# Mutating a nanobody against 30S ribosomal protein S16

The target is 30S ribosomal protein S16.

Target sequence: MIEITYIDASKNERTVTFESYKDFERSQQACLIGVADYYPVQKLTYKGHNLDYHGTYGDIFFYLMKQDLSQYN

Starting nanobody, numbered sequentially along the chain: QLQLVESGGGLVQAGGSMRLSCAASGSISGYAMGWHRQAPGKQRELVAAIFSTRIYYDDSVKGRFTISRDNTKNTVYLQMNSLKVEDTAVYYCARYDGFSPSDAYWGQGTQVTVSS

The predicted pose of the binder on its target:
């Protein structure tokens, strides 16, 4: 449901997707090393719509809580 | 269907303290949980949220409010200290099942009134 493109510590572009906050939580529990909160985000989409997000990985989820994403349903 | 029931609201003098509780009829483990508030004539706004080990507070409440959760009791708390008249609002608890507000479960709300 969301797609996140970020730049990792090796300067590689990486892409991950999540359907929900619970899906994100499950992915963190399955991986001993999560995506670092300070990695810059290049692209953030919700249901294919580009959100104008300019920040880091760690701030995404609270940014999403403040958005009215129902406009994209 | 998940139900969320807020409690603990009421009338309090400015500078006072109050603790809100949000009891869920089902599991909250692994879910993001949040407190929103809506003052008269204002849009509902996010006050605090807890997600995994991450906690968010709106700038207007940082240092005064504390969100916590007890997954074994399926309950979320909001401790409110140093209350101000501008904190007067209906406070809503949410469990986020998706990323959109339309994907969340909302409680009925509890009124908090701060008098000067």
């Amino acid at each position: 449901m969301i797609e996140i493109t970020y730049i990792d510590a090796s300067k590689n572009e990486r892409t991950v997707t999540f359907e929900s906050y619970k899906d994100f939580e499950r992915s963190q529990q399955a991986c001993l090393i999560g995506v670092a909160d300070y990695y810059p985000v290049q692209k953030l989409t919700y249901k294919g719509h580009n959100l104008d997000y300019h920040g880091t990985y760690g701030d995404i989820f609270f940014y999403l809580m403040k958005q009215d994403l129902s406009q994209y349903n | 269907q998940l139900q969320l029931v807020e409690s603990g609201g009421g009338l309090v003098q400015a500078g006072g303290s109050m603790r809100l509780s949000c009891a869920a009829s089902g599991s909250i483990s692994g879910y993001a949980m949040g407190w929103h508030r809506q003052a008269p004539g204002k849009q509902r706004e996010l006050v605090a949220a807890i997600f995994s080990t991450r906690i968010y507070y709106d700038d207007s409440v940082k240092g005064r409010f504390t969100i916590s959760r007890d997954n074994t009791k399926n309950t979320v708390y909001l401790q409110m200290n140093s209350l101000k008249v501008e904190d007067t609002a209906v406070y809503y608890c949410a469990r986020y099942d998706g990323f959109s507000p339309s994907d969340a479960y909302w409680g009925q709300g509890t009124q908090v009134t701060v008098s000067s």

Every structure and every effect on binding described here is a computational prediction, not a measurement.

## 1. F99H

Each variant is compared with the reference, the best design so far, initially the starting nanobody. In the binder's CDR3, Phe99 lies among target residues including Ile2, Tyr21, Tyr46, Phe61 and Leu64. What does histidine do here?

Prediction: F99H is predicted to destabilize the complex and is dropped. The binder can no longer be placed reliably. A polar imidazole probably suits these largely hydrophobic surroundings poorly.

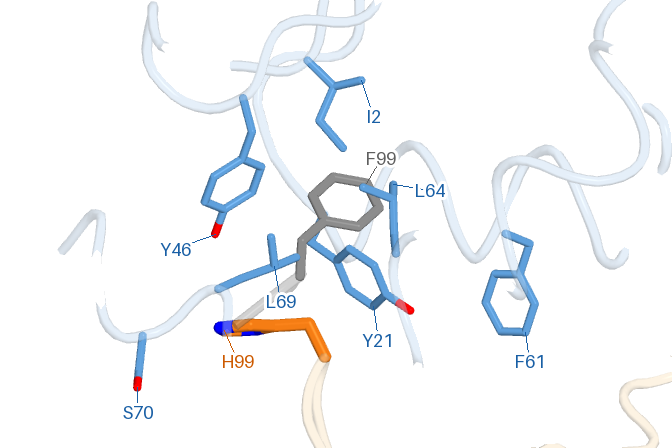
F99H near target Ile2, Tyr21 and Tyr46, with the old side chain gray, the new one orange and target residues blue. Only one of the repeated predictions is pictured each time, with dashes for its possible hydrogen bonds; the description keeps to bonds found in a majority of the models.

## 2. Y96I

Binder Tyr96, also in CDR3, rests against Tyr21 and Met65 on the target's helices. How does isoleucine compare?

Prediction: The mutation is predicted to stabilize the complex, and this variant becomes the reference. Ile96 keeps both partners while contacts shift elsewhere. The backbone of binder Gly30 gains a hydrogen bond to target Gln29, binder Ala32 moves from target Tyr21 to Phe61, and binder Tyr31 loses its packing against target Lys22. The smaller side chain may let the binder settle differently against the helices.

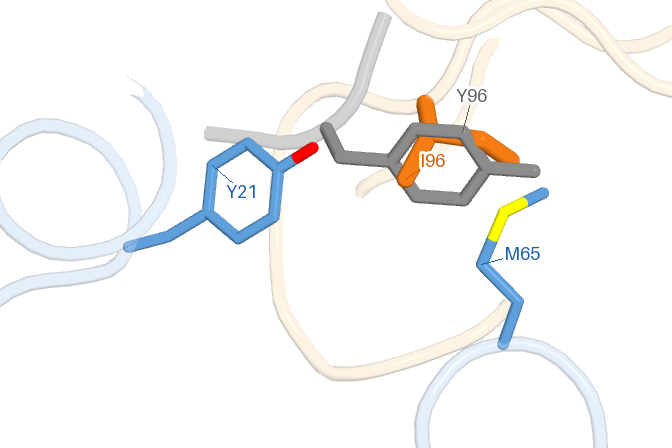
Y96I beside target Tyr21 and Met65.

## 3. F99P

Binder Phe99 now touches target Ile2, Ser20, Tyr21, Phe24, Tyr46 and Leu69. What follows if it becomes proline?

Prediction: Stability is expected to stay about the same, so the reference keeps Phe99. Pro99 reaches only target Tyr21, Tyr46 and Leu69. The contacts do not explain why this costs so little, though the nonpolar, rigid ring may compensate by supporting the loop's shape.

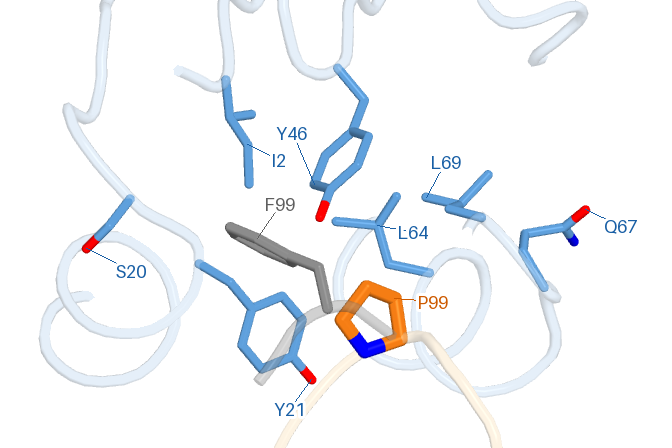
F99P among target Ile2, Tyr21, Tyr46 and Leu69.

## 4. G98Y

Gly98 in the binder's CDR3 only grazes target Tyr21. What is the effect of putting tyrosine here?

Prediction: G98Y is predicted to destabilize the complex greatly and is discarded. No dependable binding arrangement emerges. There may be no room for the ring, or the loop may need backbone angles that only glycine adopts easily.

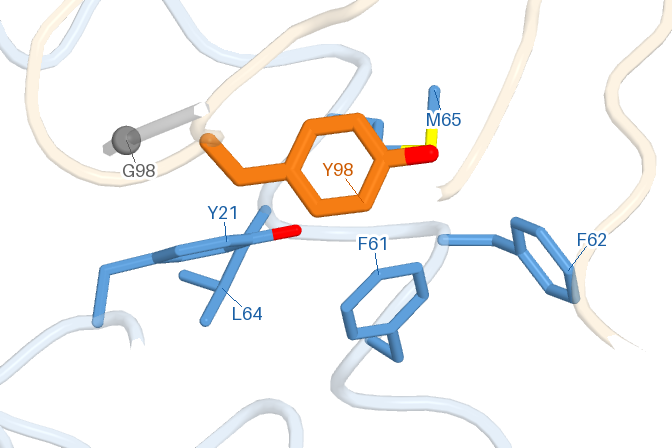
G98Y laid onto the reference's pose, near target Tyr21, Phe61 and Met65.

## 5. Y56W

In CDR2, binder Tyr56 lies against target Phe62 and Lys66. How does the larger tryptophan fare?

Prediction: The modelled complex is about as stable as before, and Tyr56 stays. Trp56 meets the same target residues, which suggests that the extra ring surface finds nothing more to use.

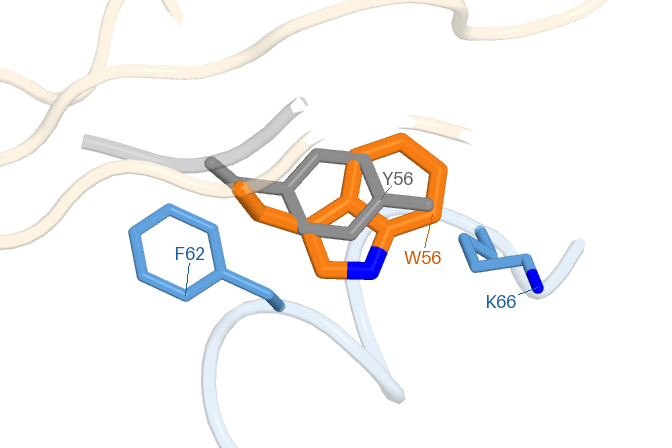
Y56W next to target Phe62 and Lys66.

## 6. F51L+D97E

Binder Phe51 in CDR2 contacts target Glu25, Gln28, Gln29, Phe61 and Phe62, while binder Asp97 in CDR3 brushes target Tyr21. What happens with leucine at 51 and glutamate at 97?

Prediction: Together the mutations are predicted to stabilize the complex, and both enter the reference. Leu51 keeps its predecessor's partners except Phe62, and Glu97 remains peripheral. The backbone of binder Ala32 gains a hydrogen bond to target Glu25, and binder Arg54 and Phe99 gain packing against target Gln28 and Phe61, respectively, while some other contacts lapse. Leucine may fit the helices more comfortably, but this variant alone cannot divide the credit.

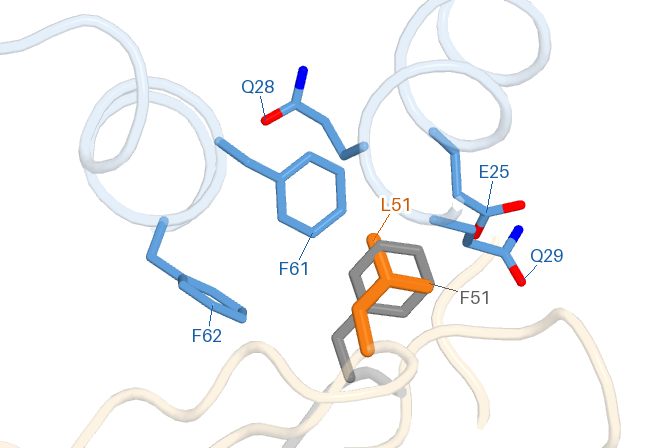
F51L with target Glu25, Gln28, Gln29, Phe61 and Phe62.

## 7. G98I

Binder Gly98 still makes only slight contact with target Tyr21. What does a branched aliphatic residue, isoleucine, do in its place?

Prediction: A large destabilization is predicted, and the reference stands. As with tyrosine, the binder's position becomes uncertain, so the difficulty seems to extend beyond aromatic rings to bulk or lost flexibility.

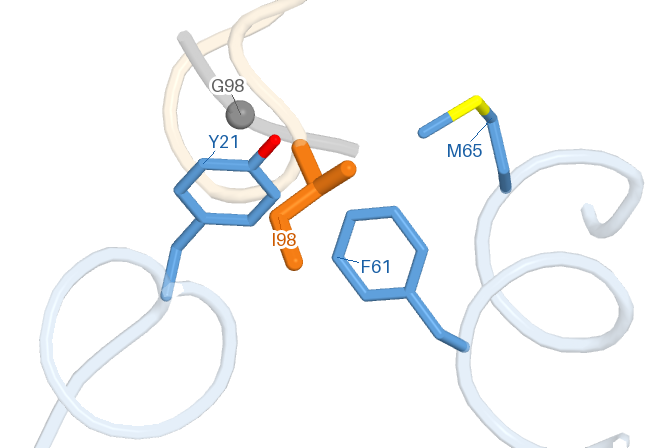
G98I superimposed on the reference's pose, near target Tyr21, Phe61 and Met65.

## 8. S52L

Ser52 in the binder's CDR2 touches target Gln29. How does the complex respond to leucine?

Prediction: Essentially no change in stability is predicted, and Ser52 is retained. Leu52 also touches Gln29, while binder Arg54 loses its hydrogen bond to the backbone of target Gly58. A larger hydrophobic group probably has little to gain beside a polar glutamine.

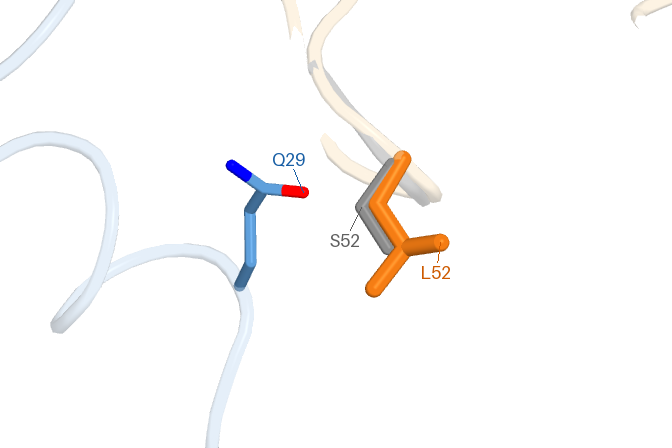
S52L beside target Gln29.

## 9. L51F

Binder Leu51 sits against target Glu25, Gln28, Gln29 and Phe61. What happens if phenylalanine returns while binder Glu97 stays?

Prediction: The reversal is predicted to destabilize the complex, so Leu51 remains. Phe51 regains target Phe62, but the contacts that binder Ala32, Arg54 and Phe99 acquire in variant 6 disappear. This isolates a benefit of leucine, perhaps because its smaller size lets neighboring residues approach the target.

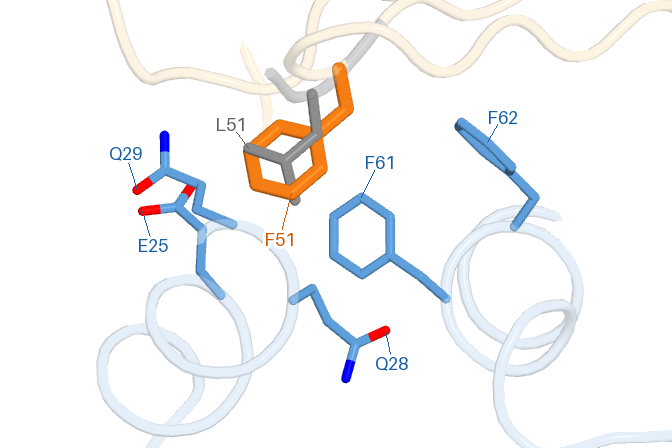
L51F against target Glu25, Gln28, Gln29, Phe61 and Phe62.

## 10. Y31R+R54T

Binder Tyr31 in CDR1 skims target Lys22 and Glu25. Binder Arg54 in CDR2 forms a salt bridge with target Asp37, hydrogen bonds to the target's Gln28 side chain and Gln28 and Gly58 backbones, and touches its Phe62. What results from arginine at 31 and threonine at 54?

Prediction: This pair is predicted to destabilize the complex, and neither mutation is kept. Arg31 forms a salt bridge with target Glu25 but sits near the like-charged Lys22, and binder Asp58 pairs with target Lys66. Thr54 retains only Phe62. Losing the polar network of Arg54 may outweigh the new salt bridges, although repulsion at Arg31 could also contribute.

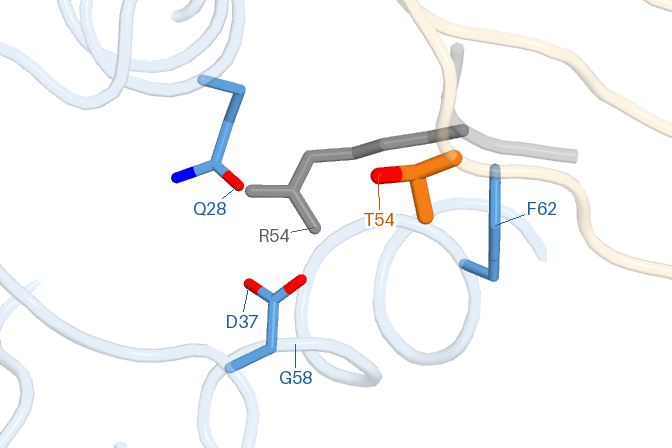
R54T with target Gln28, Asp37, Gly58 and Phe62.

## 11. G98L

Binder Gly98, in marginal contact with target Tyr21, becomes leucine, which branches farther from the backbone than isoleucine. What is the outcome?

Prediction: Leucine is predicted to destabilize the complex severely, and glycine stays. The binding mode is again unresolved. Moving the branch point does not help, consistent with a need for glycine's small size or flexibility.

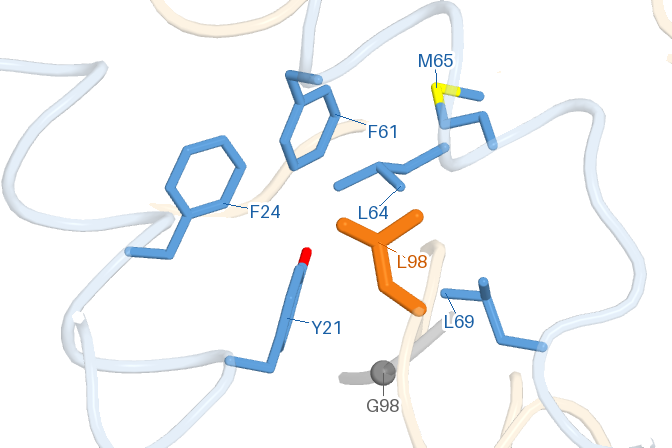
G98L near target Tyr21, Phe24, Phe61 and Met65.

## 12. L51Y+I96Y

Binder Leu51 meets target Glu25, Gln28, Gln29 and Phe61, and binder Ile96 meets target Met65. How does tyrosine at both positions compare?

Prediction: The complex is predicted to be strongly destabilized, and the reference is unchanged. No trustworthy placement is available for reading contacts. The result fits the earlier preference for smaller aliphatic residues at both sites, though the share of each mutation is unknown.

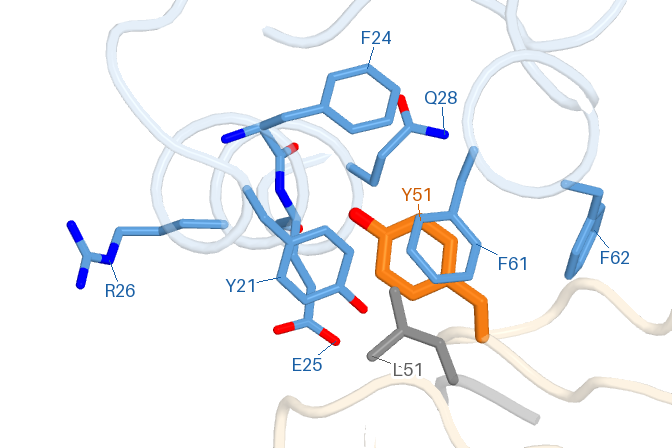
L51Y among target Phe24, Glu25, Gln28, Phe61 and Phe62.

## 13. F99V

Binder Phe99 is surrounded by target Ile2, Tyr21, Phe24, Tyr46, Phe61, Leu64, Met65 and Leu69. What does the small, hydrophobic valine do?

Prediction: F99V is predicted to destabilize the complex greatly and is set aside. The binder has no well-defined position. Size alone is an unlikely cause, since proline is tolerated in an earlier reference. Valine's branching next to the backbone may favor a different loop shape.

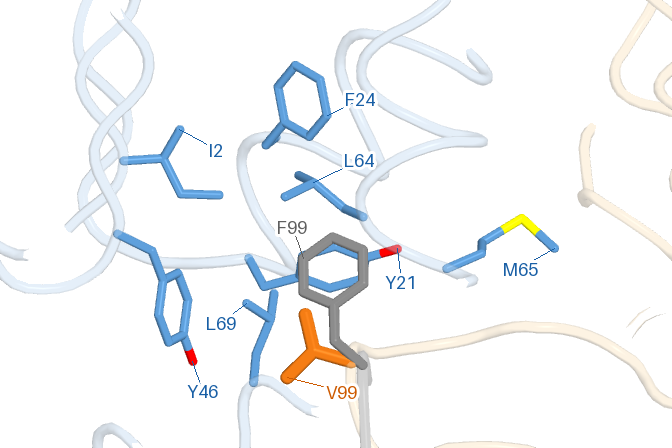
F99V amid target Ile2, Tyr21, Phe24, Tyr46 and Leu69.

## 14. Y56F

Binder Tyr56 lies against target Phe62 and Lys66 and now hydrogen bonds to that lysine. What is the effect of removing its hydroxyl?

Prediction: Y56F is predicted to stabilize the complex and joins the reference. Phe56 contacts target Phe61 and Phe62. Binder Leu46, in the framework, gains contact with target Phe62 and Lys66, including a hydrogen bond from its own backbone to the lysine. Binder Ala32 loses its bond to target Glu25, and binder Arg54 loses some packing. Lacking the polar group of tyrosine or tryptophan, the ring probably sits better on this aromatic patch.

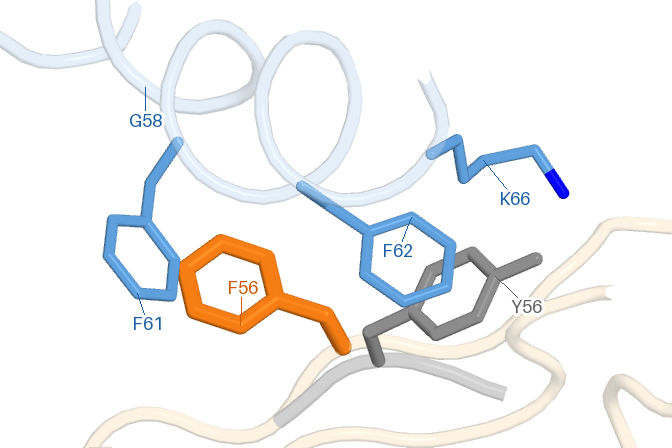
Y56F with target Gly58, Phe61, Phe62 and Lys66.

## 15. G98L+S100I

In CDR3, binder Gly98 lightly touches target Tyr21 and Met65, and binder Ser100 just reaches target Ser70. What happens with leucine at 98 and isoleucine at 100?

Prediction: Strong destabilization of the complex is predicted, and both mutations are dropped. The binder cannot be positioned with confidence. G98L alone has a similar effect in variant 11, so it probably suffices to explain this one. The effect of Ile100 is unknown.

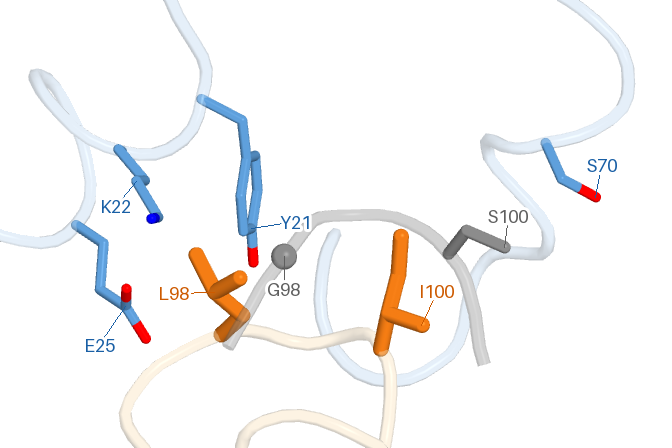
G98L+S100I near target Tyr21, Lys22, Glu25 and Ser70.

## 16. S100N

Binder Ser100 has only a glancing contact with target Ser70. How does the longer, polar asparagine fare?

Prediction: The mutation is predicted to leave stability about level, and serine stays. Asn100 rests against Ser70 and hydrogen bonds to its backbone. That bond may merely replace one with water.

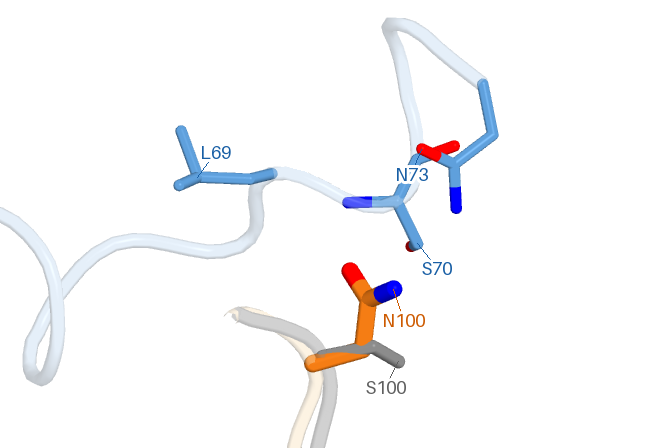
S100N beside target Leu69, Ser70 and Asn73.

## 17. F99I

Binder Phe99 contacts target Ile2, Tyr21, Phe24, Tyr46, Met65 and Leu69. What does isoleucine, one carbon larger than valine, do here?

Prediction: It is predicted to destabilize the complex sharply, so Phe99 remains. No reliable arrangement emerges. Hydrophobicity seems insufficient, and the branching shared with valine may again disturb the loop.

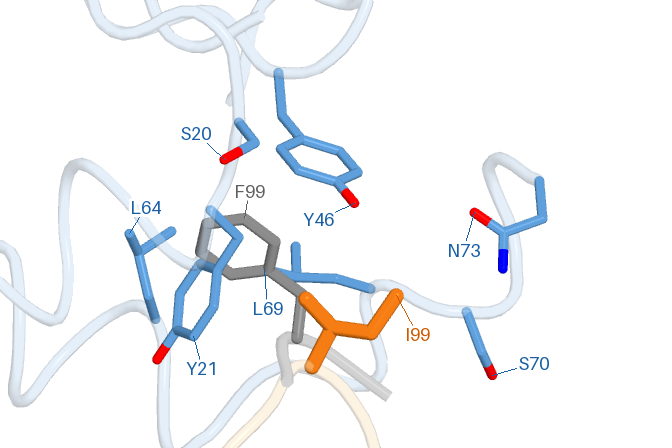
F99I among target Tyr21, Tyr46, Leu64 and Leu69.

## What this target wants from a binder

The best design carries F51L+Y56F+Y96I+D97E and is predicted to form a far more stable complex than the starting nanobody, with a confidently modelled interface.

Final sequence: QLQLVESGGGLVQAGGSMRLSCAASGSISGYAMGWHRQAPGKQRELVAAILSTRIFYDDSVKGRFTISRDNTKNTVYLQMNSLKVEDTAVYYCARIEGFSPSDAYWGQGTQVTVSS

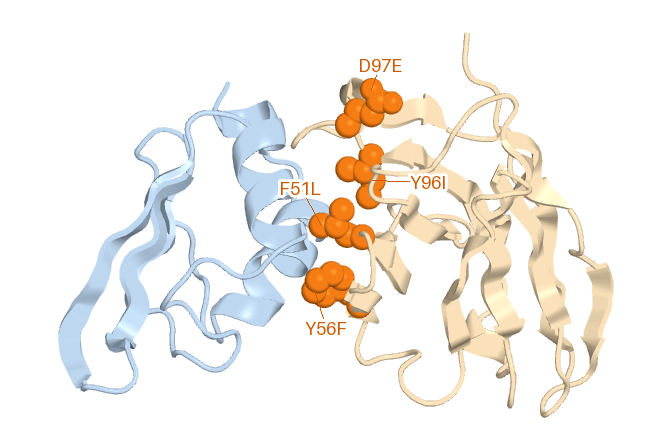
The whole final complex, with the target pale blue, the binder pale orange and side chains that differ from the start as orange spheres.

The predictions favor nonpolar binder side chains sized to fit the target's helices: leucine at 51 against target Glu25, Gln28, Gln29 and Phe61, phenylalanine at 56 against target Phe61 and Phe62, and isoleucine at 96 against target Tyr21 and Met65. Binder Phe99 covers the hydrophobic patch around target Ile2, Tyr21, Phe24, Tyr46 and Leu69, and only proline matches it among the replacements tried. Its neighbor at 98 is best left as glycine.

Polar contacts complete the modelled interface. Binder Arg54 links target Gln28, Asp37 and Gly58 and appears worth keeping, although it is never mutated alone. Binder Asp58 and the backbone of binder Leu46 hold target Lys66.

In the binder, the predictions disfavor bulky residues at 98, histidine, valine or isoleucine at 99, and the aromatic rings tried at 51 and 96. Enlarging a side chain through S52L, Y56W or S100N brings no predicted gain, even when it adds a hydrogen bond.